A binder for the U6 snRNA-associated Sm-like protein LSm5 faces a surface of mixed chemistry. The site is built mostly from strands, where leucine, isoleucine and valine sit among amides and charged groups. Covering the oily side chains also takes water away from their polar neighbors, and a binder has to balance the two effects.

Target sequence: MNMAATPATNQSQLLPLELVDKCIGSRIHIVMKTDKEIVGTLLGFDDFVNMVLEDVTEFEITPEGRRITKLDQILLNGNNITMLIPGGEGPEV

Starting nanobody sequence: DVQLVESGGGLVQPGGSLRLSCAASGFISSNSAMGWFRQAPGKEREFIGAIFLSDGTPFYAVSEKGRFTISRDNSKNTLYLQMNSLRPEDTAVYYCAAFVFKYPSGDYHRYWGQGTLVTVSS

Computed backbone of the complex, before any changes:
């Protein structure tokens, strides 16, 4: 059970900007509203918690198992974020 | 769709300054971001800094030492990189990038310019 996790939404009262700001330049683990999880280095974010990340690993949970995709840089929509875990290395099975 | 054209590169002596420009054409929504990257010979591409179009405040790579400033001309859809106190290790091809959400799917697309070469040499 991850008691430290905080859900994220476009209404973002649940994602304090101080927490996100401390993650700049560091690895961050992001759980999306979909069945995807993202780990990457946070380059920056805006007031809506849209994020630019680099060195990204995307984990997708499918009925056939976990799919892993590597991406160079991405822009995430803050509206699609459920949970944000500083220093994350990805999901553990 | 979205095209990015960098300009302003060239040969400059150490300690000098250059201002790079990135002219964007096509539709770029306010939910987008634009930024600068560089790639030195034999090195991986390196993030310099970027700006979210919605708030206009730039952010920089943690390794950035304050010699570079990103700004944007809202009226011209142009991103700038002001580089001061240039050093030989700043020699690289500098790329402009745009990160654009594609309406209505919400998918994201990344666009690159062709790059502009900056050479810092005495």
């Amino acid at each position: 059970m991850n008691m430290a996790a905080t859900p994220a939404t476009n209404q973002s009262q649940l994602l304090p900007l101080e927490l996100v700001d401390k993650c700049i330049g560091s690895r961050i683990h992001i759980v999306m509203k979909t069945d995807k999880e993202i780990v990457g280095t946070l380059l920056g974010f805006d007031d809506f918690v849209n994020m630019v990340l680099e060195d990204v690993t995307e984990f997708e949970i499918t009925p056939e198992g976990r799919r892993i995709t590597k991406l160079d840089q991405i822009l995430l929509n803050g509206n699609n974020i459920t949970m944000l875990i500083p220093g994350g290395e990805g999901p553990e099975v | 769709d979205v095209q990015l054209v960098e300009s302003g590169g060239g040969l400059v002596q150490p300690g000098g300054s250059l201002r790079l420009s990135c002219a964007a054409s096509g539709f770029i929504s306010s939910n987008s971001a634009m930024g600068w990257f560089r790639q030195a010979p034999g090195k991986e591409r390196e993030f310099i800094g970027a700006i979210f179009l919605s708030d206009g405040t730039p952010f920089y790579a943690v390794s950035e030492k304050g010699r570079f400033t990103i700004s944007r001309d809202n009226s011209k859809n142009t991103l700038y990189l002001q580089m001061n106190s240039l050093r030989p290790e700043d020699t690289a091809v500098y790329y402009c990038a745009a990160f654009v959400f594609k309406y209505p799917s919400g998918d994201y697309h990344r666009y690159w310019g062709q790059g502009t070469l900056v050479t810092v040499s005495s």

Residues are numbered sequentially along each chain, without an antibody numbering scheme. Every edit is to the nanobody, whose binding loops are CDR1, CDR2 and CDR3. Each candidate is made from and compared with the current lead, the best design so far. All structures and outcomes here are computed from models of the interface, and none is measured.

What does F to D at position 101 do? The candidate is predicted to bind more tightly and becomes the current lead. This CDR3 residue lies against target L75, L76 and N77 in both forms, but aspartate adds a hydrogen bond to the backbone of target N77. That bond plausibly explains the gain, which comes even though binder D55 now sits near the like charge of target D46.

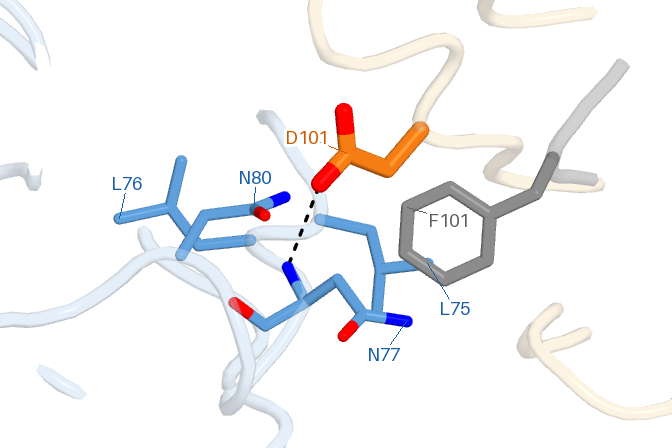
F to D at position 101 is shown near target L75, L76 and N77, with the old side chain gray, the new one orange and target residues blue. Each close-up shows one of several predicted models, with close polar atoms joined by dashes; the text counts only contacts that most of the models share.

How does F to M at position 52 fare? It is predicted to be damaging, so F52 stays. From CDR2, the ring covers target G44, F45, D46, N50, M51, V52 and L75, of which methionine keeps only D46, N50 and L75. A narrow, flexible chain seems a poor substitute for a broad, flat face.

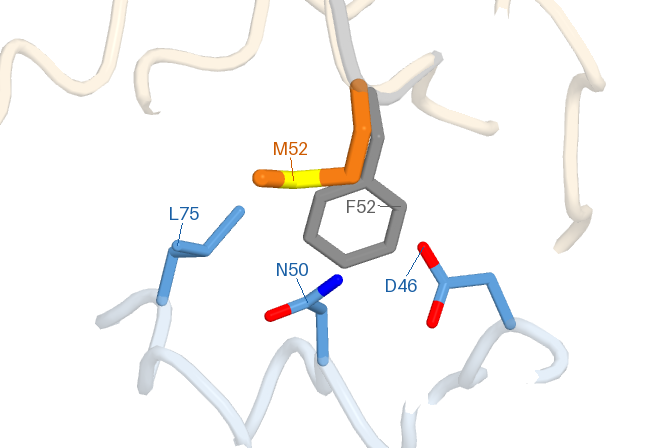
F to M at position 52 appears with target D46, N50 and L75, the old binder laid onto the new pose.

What follows from Y to D at position 103? The edit is predicted to be tolerated, and the current lead is unchanged. The CDR3 tyrosine rests on target M32, whereas aspartate finds no lasting partner, and binder D101 also loses touch with target L75. Neither contact appears essential in this design.

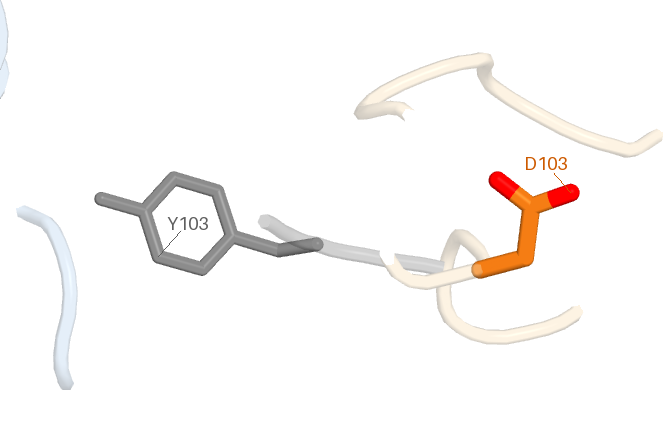
Y to D at position 103 is shown with the old binder laid onto the new pose and no target residue near enough to draw.

Does S to R at position 54 make a difference? Predicted binding stays about level, and serine is kept. This CDR2 position gives up a hydrogen bond to target D46 and leans on target F48 instead. Despite the acidic neighborhood, arginine forms no salt bridge, so the edit may simply trade one modest contact for another.

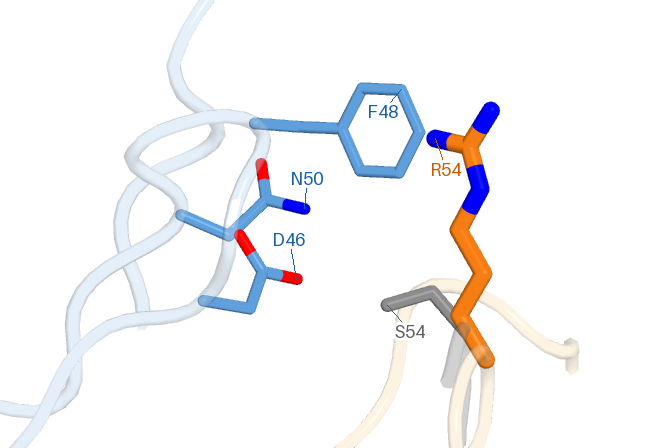
Target D46, F48 and N50 accompany S to R at position 54.

What about N to D at position 31, A to V at position 33 and Y to D at position 103 together? The set is predicted to be tolerated and is not carried forward. In CDR1, position 31 remains at the margin, while V33 settles against target V52 and L75, which alanine only grazes. Binder F99 also gains target V52. Against this, position 103 leaves target M32, binder F52 leaves target M51, and binder S54 loses its hydrogen bond. Gains and losses may cancel.

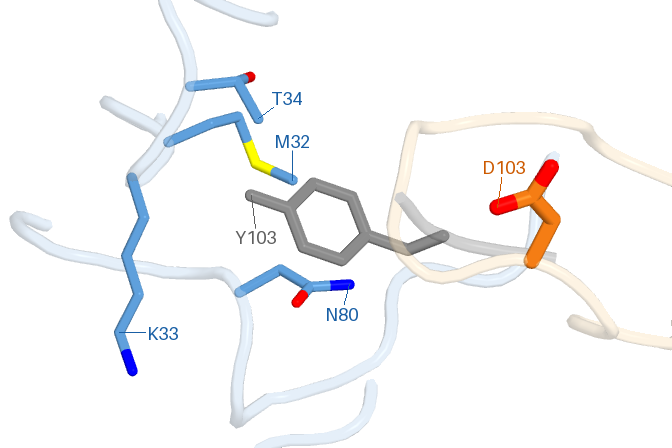
Y to D at position 103 is drawn with target M32, K33, T34 and N80.

How does A to M at position 33 turn out? It is predicted to be severely damaging, and alanine stays. The small methyl group just reaches target V52 and L75, while the methionine variant cannot be placed reliably on the target. Crowding is a reasonable inference, although there are no new contacts to confirm it.

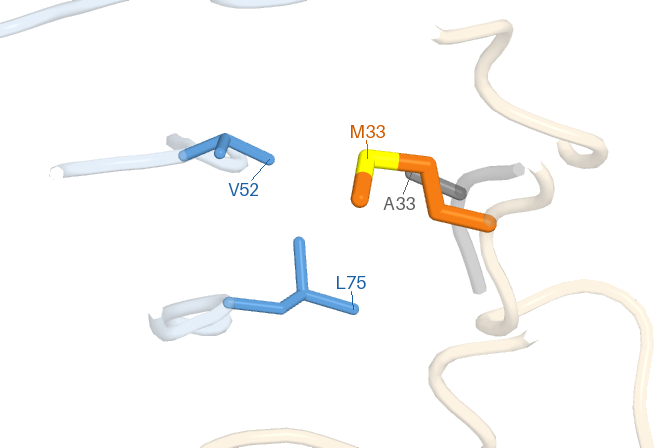
A to M at position 33 is shown beside target V52 and L75.

And A to Y at position 33? This candidate is predicted to bind far more weakly and is set aside. Alanine's light contact with target V52 and L75 again gives way to an uncertain complex. With valine tolerated in combination, the pattern suggests room for a small side chain but none for a long chain or a ring.

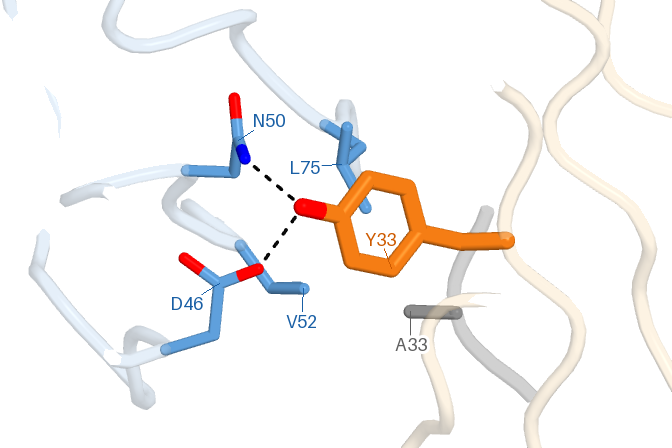
A to Y at position 33 appears among target D46, N50, V52 and L75.

What is the effect of F to L at position 99? It is predicted to be tolerated, and the current lead keeps F99. The CDR3 ring lies on target Q73, whereas leucine meets target V52. Nearby, binder K102 gains contact with target L71 and a backbone-to-backbone hydrogen bond with target L75. These additions may make up for the lost ring.

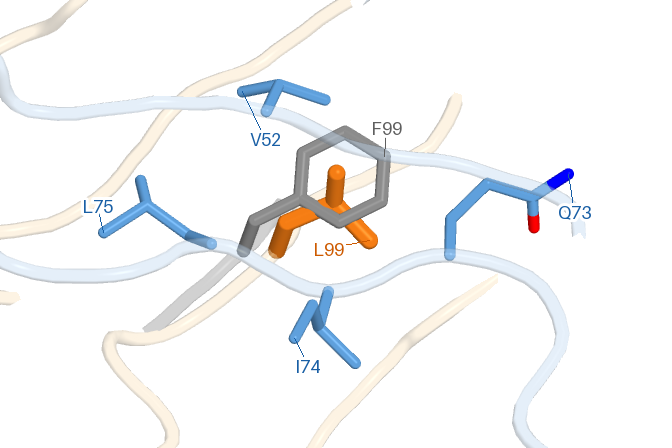
F to L at position 99 is drawn with target V52, Q73, I74 and L75.

What comes of combining D to N at position 55, F to H at position 99 and D to K at position 101? Much weaker binding is predicted, and none of the edits is kept. No dependable bound arrangement emerges. Neutralizing binder D55 should ease repulsion from target D46 and D47, but the other edits alter the ring on target Q73 and remove the aspartate that bonds to target N77. The blame cannot be assigned to any one edit.

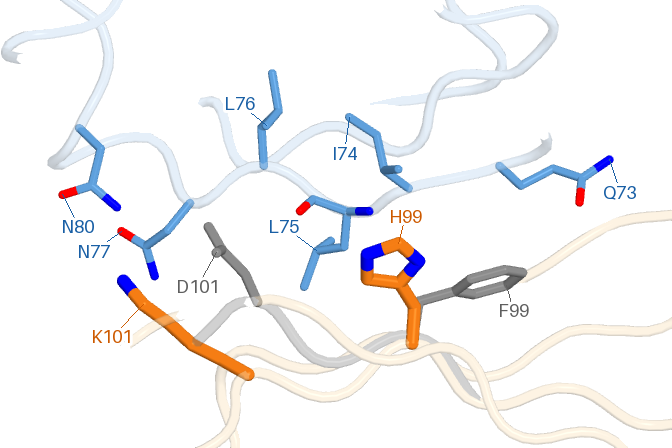
F to H at position 99 and D to K at position 101 are laid onto the earlier pose near target Q73 through N77.

How does R to N at position 110 compare? It is predicted to be advantageous, giving a new current lead with D101 and N110. The CDR3 arginine has a salt bridge with target D72 and a hydrogen bond to target Q73. Asparagine gives up the bridge and bonds to the backbone of target Q73, while binder F99 gains target V52. A short amide may let the loop sit more snugly than a long, charged chain does.

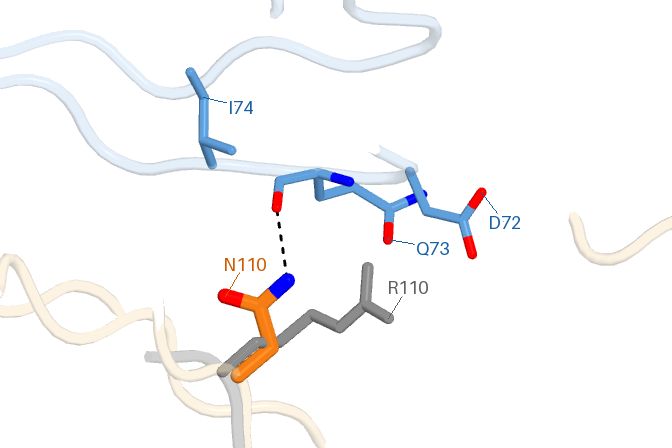
R to N at position 110 is shown against target D72, Q73 and I74.

What happens with N to D at position 31, D to F at position 101 and Y to W at position 108? The candidate is predicted to bind more tightly, and all three edits enter the current lead. The restored F101 loses aspartate's hydrogen bond to target N77 but extends its contact from target L75 and N77 to N50 and L76 as well. W108, also in CDR3, covers target L71 and I74 as tyrosine does, with a larger ring. Binder D31 only brushes target L75. Broader aromatic coverage may be the reason, but no single edit can take the credit.

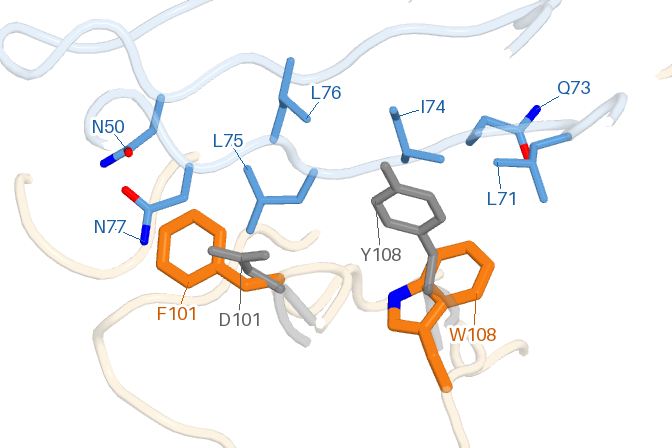
D to F at position 101 and Y to W at position 108 appear with target N50, L71 and Q73 through N77.

Where does F to W at position 101 lead? It is predicted to be highly damaging, so phenylalanine remains. Tryptophan keeps target L75 and L76 but loses target N50 and N77. Next door, binder K102 loses its salt bridge with target E58, its contact with target L71 and its backbone hydrogen bond with target L75. The bulkier ring seems to displace this stretch of the loop.

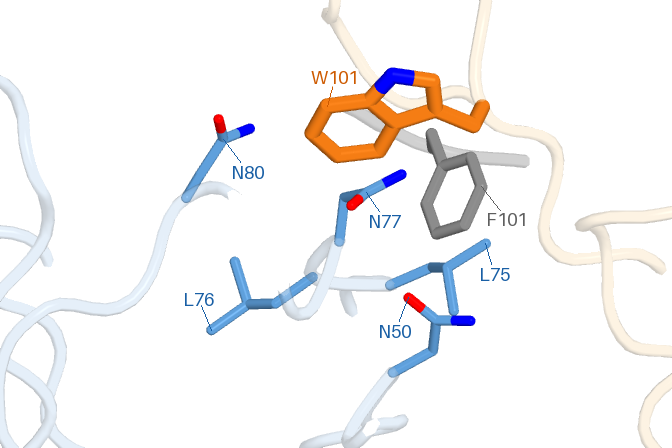
F to W at position 101 is drawn near target N50, L75, L76 and N77.

What does F to M at position 99 bring? Binding is predicted to be far weaker, and the edit is dropped. Phenylalanine presses on target V52 and Q73, while methionine only skims target V52 and L75. Binder K102 also parts from target E58 and L71. Since leucine is tolerated in an earlier lead, shape and firm packing may matter more here than an aromatic ring as such.

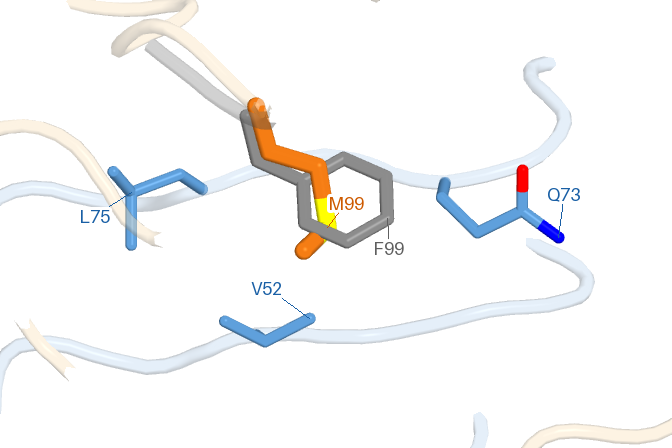
Target V52, Q73 and L75 are shown around F to M at position 99.

How does F to V at position 101 perform? It is predicted to be strongly damaging and is not adopted. Of the ring's partners, valine retains only target L75, and binder K102 loses its links to target E58, L71 and L75. Binder W108 picks up target I38 and L76, apparently without making up the loss. Valine probably lacks the reach of phenylalanine, and its side chain cannot hydrogen bond as aspartate's does.

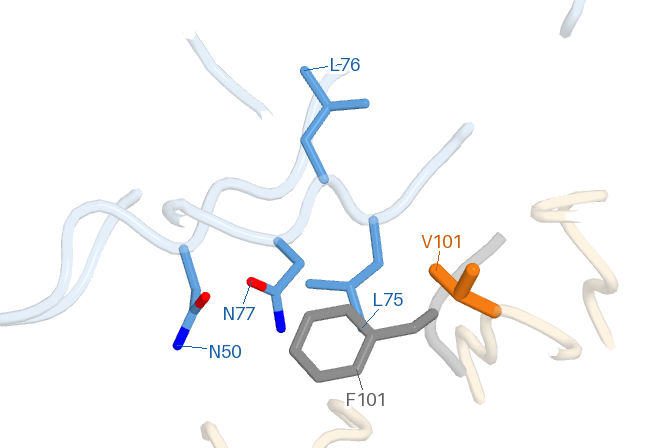
F to V at position 101 appears beside target N50, L75, L76 and N77.

What results from F to L at position 99, F to R at position 101 and W to Y at position 108? The combination is predicted to bind much more weakly, and the current lead stands. The three original rings span the site from target N50 to target L71, and the variant has no trustworthy placement. Binder L99 and Y108 are both accommodated in earlier designs, which casts suspicion on arginine without isolating it.

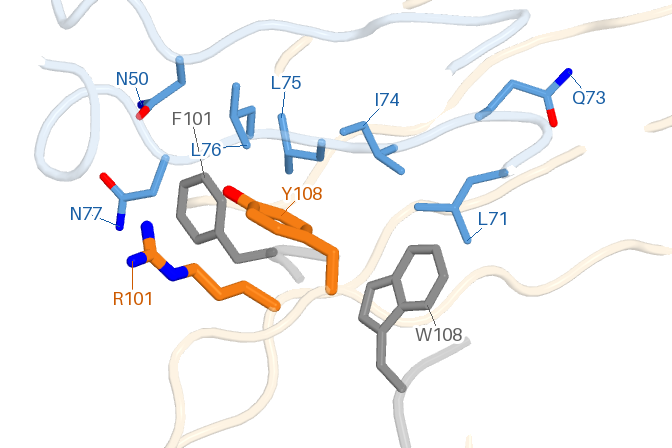
F to R at position 101 and W to Y at position 108 are laid onto the earlier pose by target N50, L71 and Q73 through N77.

What does F to R at position 101 do alone? It is predicted to be severely damaging, so F101 stays. The ring's fit against target N50, L75, L76 and N77 gives way to a complex that cannot be modelled with confidence. This edit could therefore account for the preceding result. A long, positive side chain seems ill suited here, which also fits the combination containing lysine.

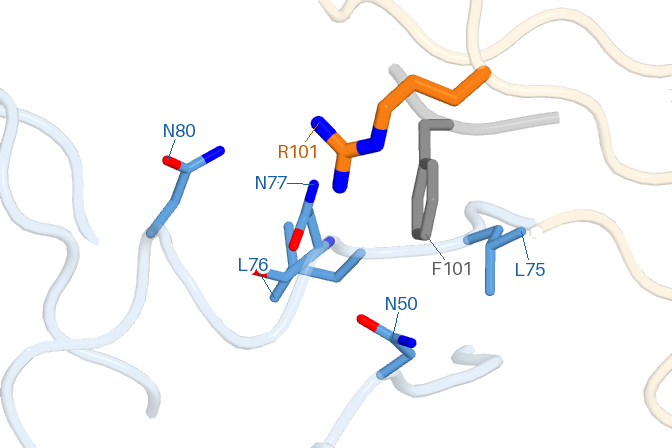
F to R at position 101 is laid onto the earlier pose near target N50, L75, L76 and N77.

What is the outcome of W to V at position 108? The candidate is predicted to bind far more weakly, and tryptophan is retained. Valine leaves target L71 and I74 and touches target L75 instead. Although some contacts form elsewhere, binder F99 loses target V52, binder F101 loses target N50, and binder K102 loses its salt bridge. The large ring may both cover a hydrophobic patch and brace CDR3.

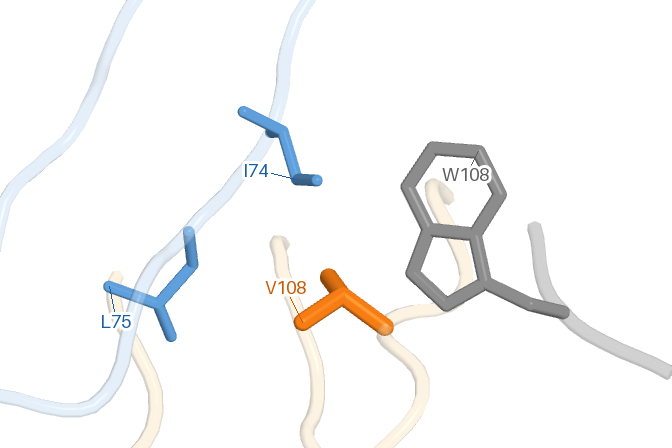
W to V at position 108 appears with target I74 and L75, the old binder laid onto the new pose.

How does N to L at position 110 fare? It is predicted to be highly damaging, and asparagine stays. Leucine is similar in size, but its side chain cannot hydrogen bond to the backbone of target Q73, and no reliable complex is obtained. Since arginine and asparagine both bond to that target residue, a polar partner is probably needed here.

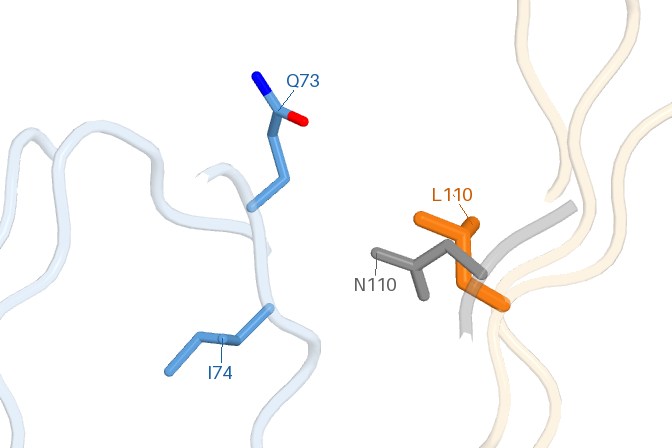
N to L at position 110 is shown next to target Q73 and I74.

The best design overall carries N to D at position 31, Y to W at position 108 and R to N at position 110, with position 101 back at its starting phenylalanine. It is predicted to bind far more tightly than the start, and its modelled interface is moderately confident.

Final sequence: DVQLVESGGGLVQPGGSLRLSCAASGFISSDSAMGWFRQAPGKEREFIGAIFLSDGTPFYAVSEKGRFTISRDNSKNTLYLQMNSLRPEDTAVYYCAAFVFKYPSGDWHNYWGQGTLVTVSS

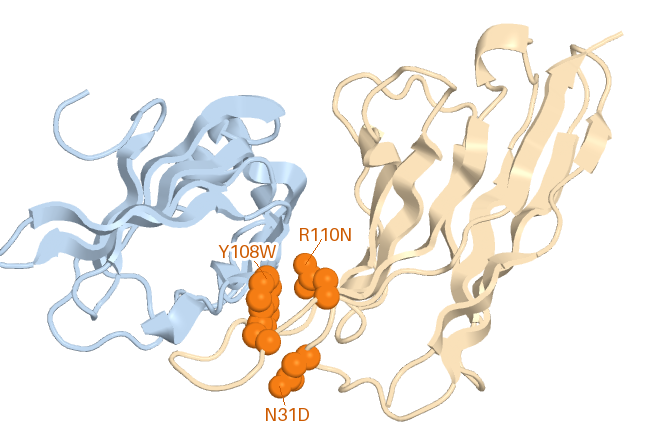
The whole final complex shows the target in pale blue and the binder in pale orange, with side chains that differ from the start as orange spheres.

The predictions favor a binder that lays broad hydrophobic side chains across the target's strands. In CDR2, F52 covers target G44 through D46, N50 and V52, with binder F59 alongside and framework F37, F47 and V62 adding contacts that no edit tests. In CDR3, position 99 suits phenylalanine, or leucine in an earlier lead, and position 108 suits a large aromatic ring over target L71 and I74. Position 101 takes phenylalanine in the best design, though a hydrogen-bonding aspartate is favored in the starting one.

The models also favor polar links to the target's backbone, from binder N110 to target Q73 and from the backbone of binder K102 to target L75, with that lysine also pairing with target E58. Binder positions 54 and 103 appear forgiving, while position 33 is best kept small. The predictions argue against methionine at binder position 52 or 99, tryptophan, valine or arginine at 101, valine at 108 and leucine at 110. Hydrophobicity alone does not appear to be enough, because each side chain must also fit its patch and leave its neighbors' contacts in place.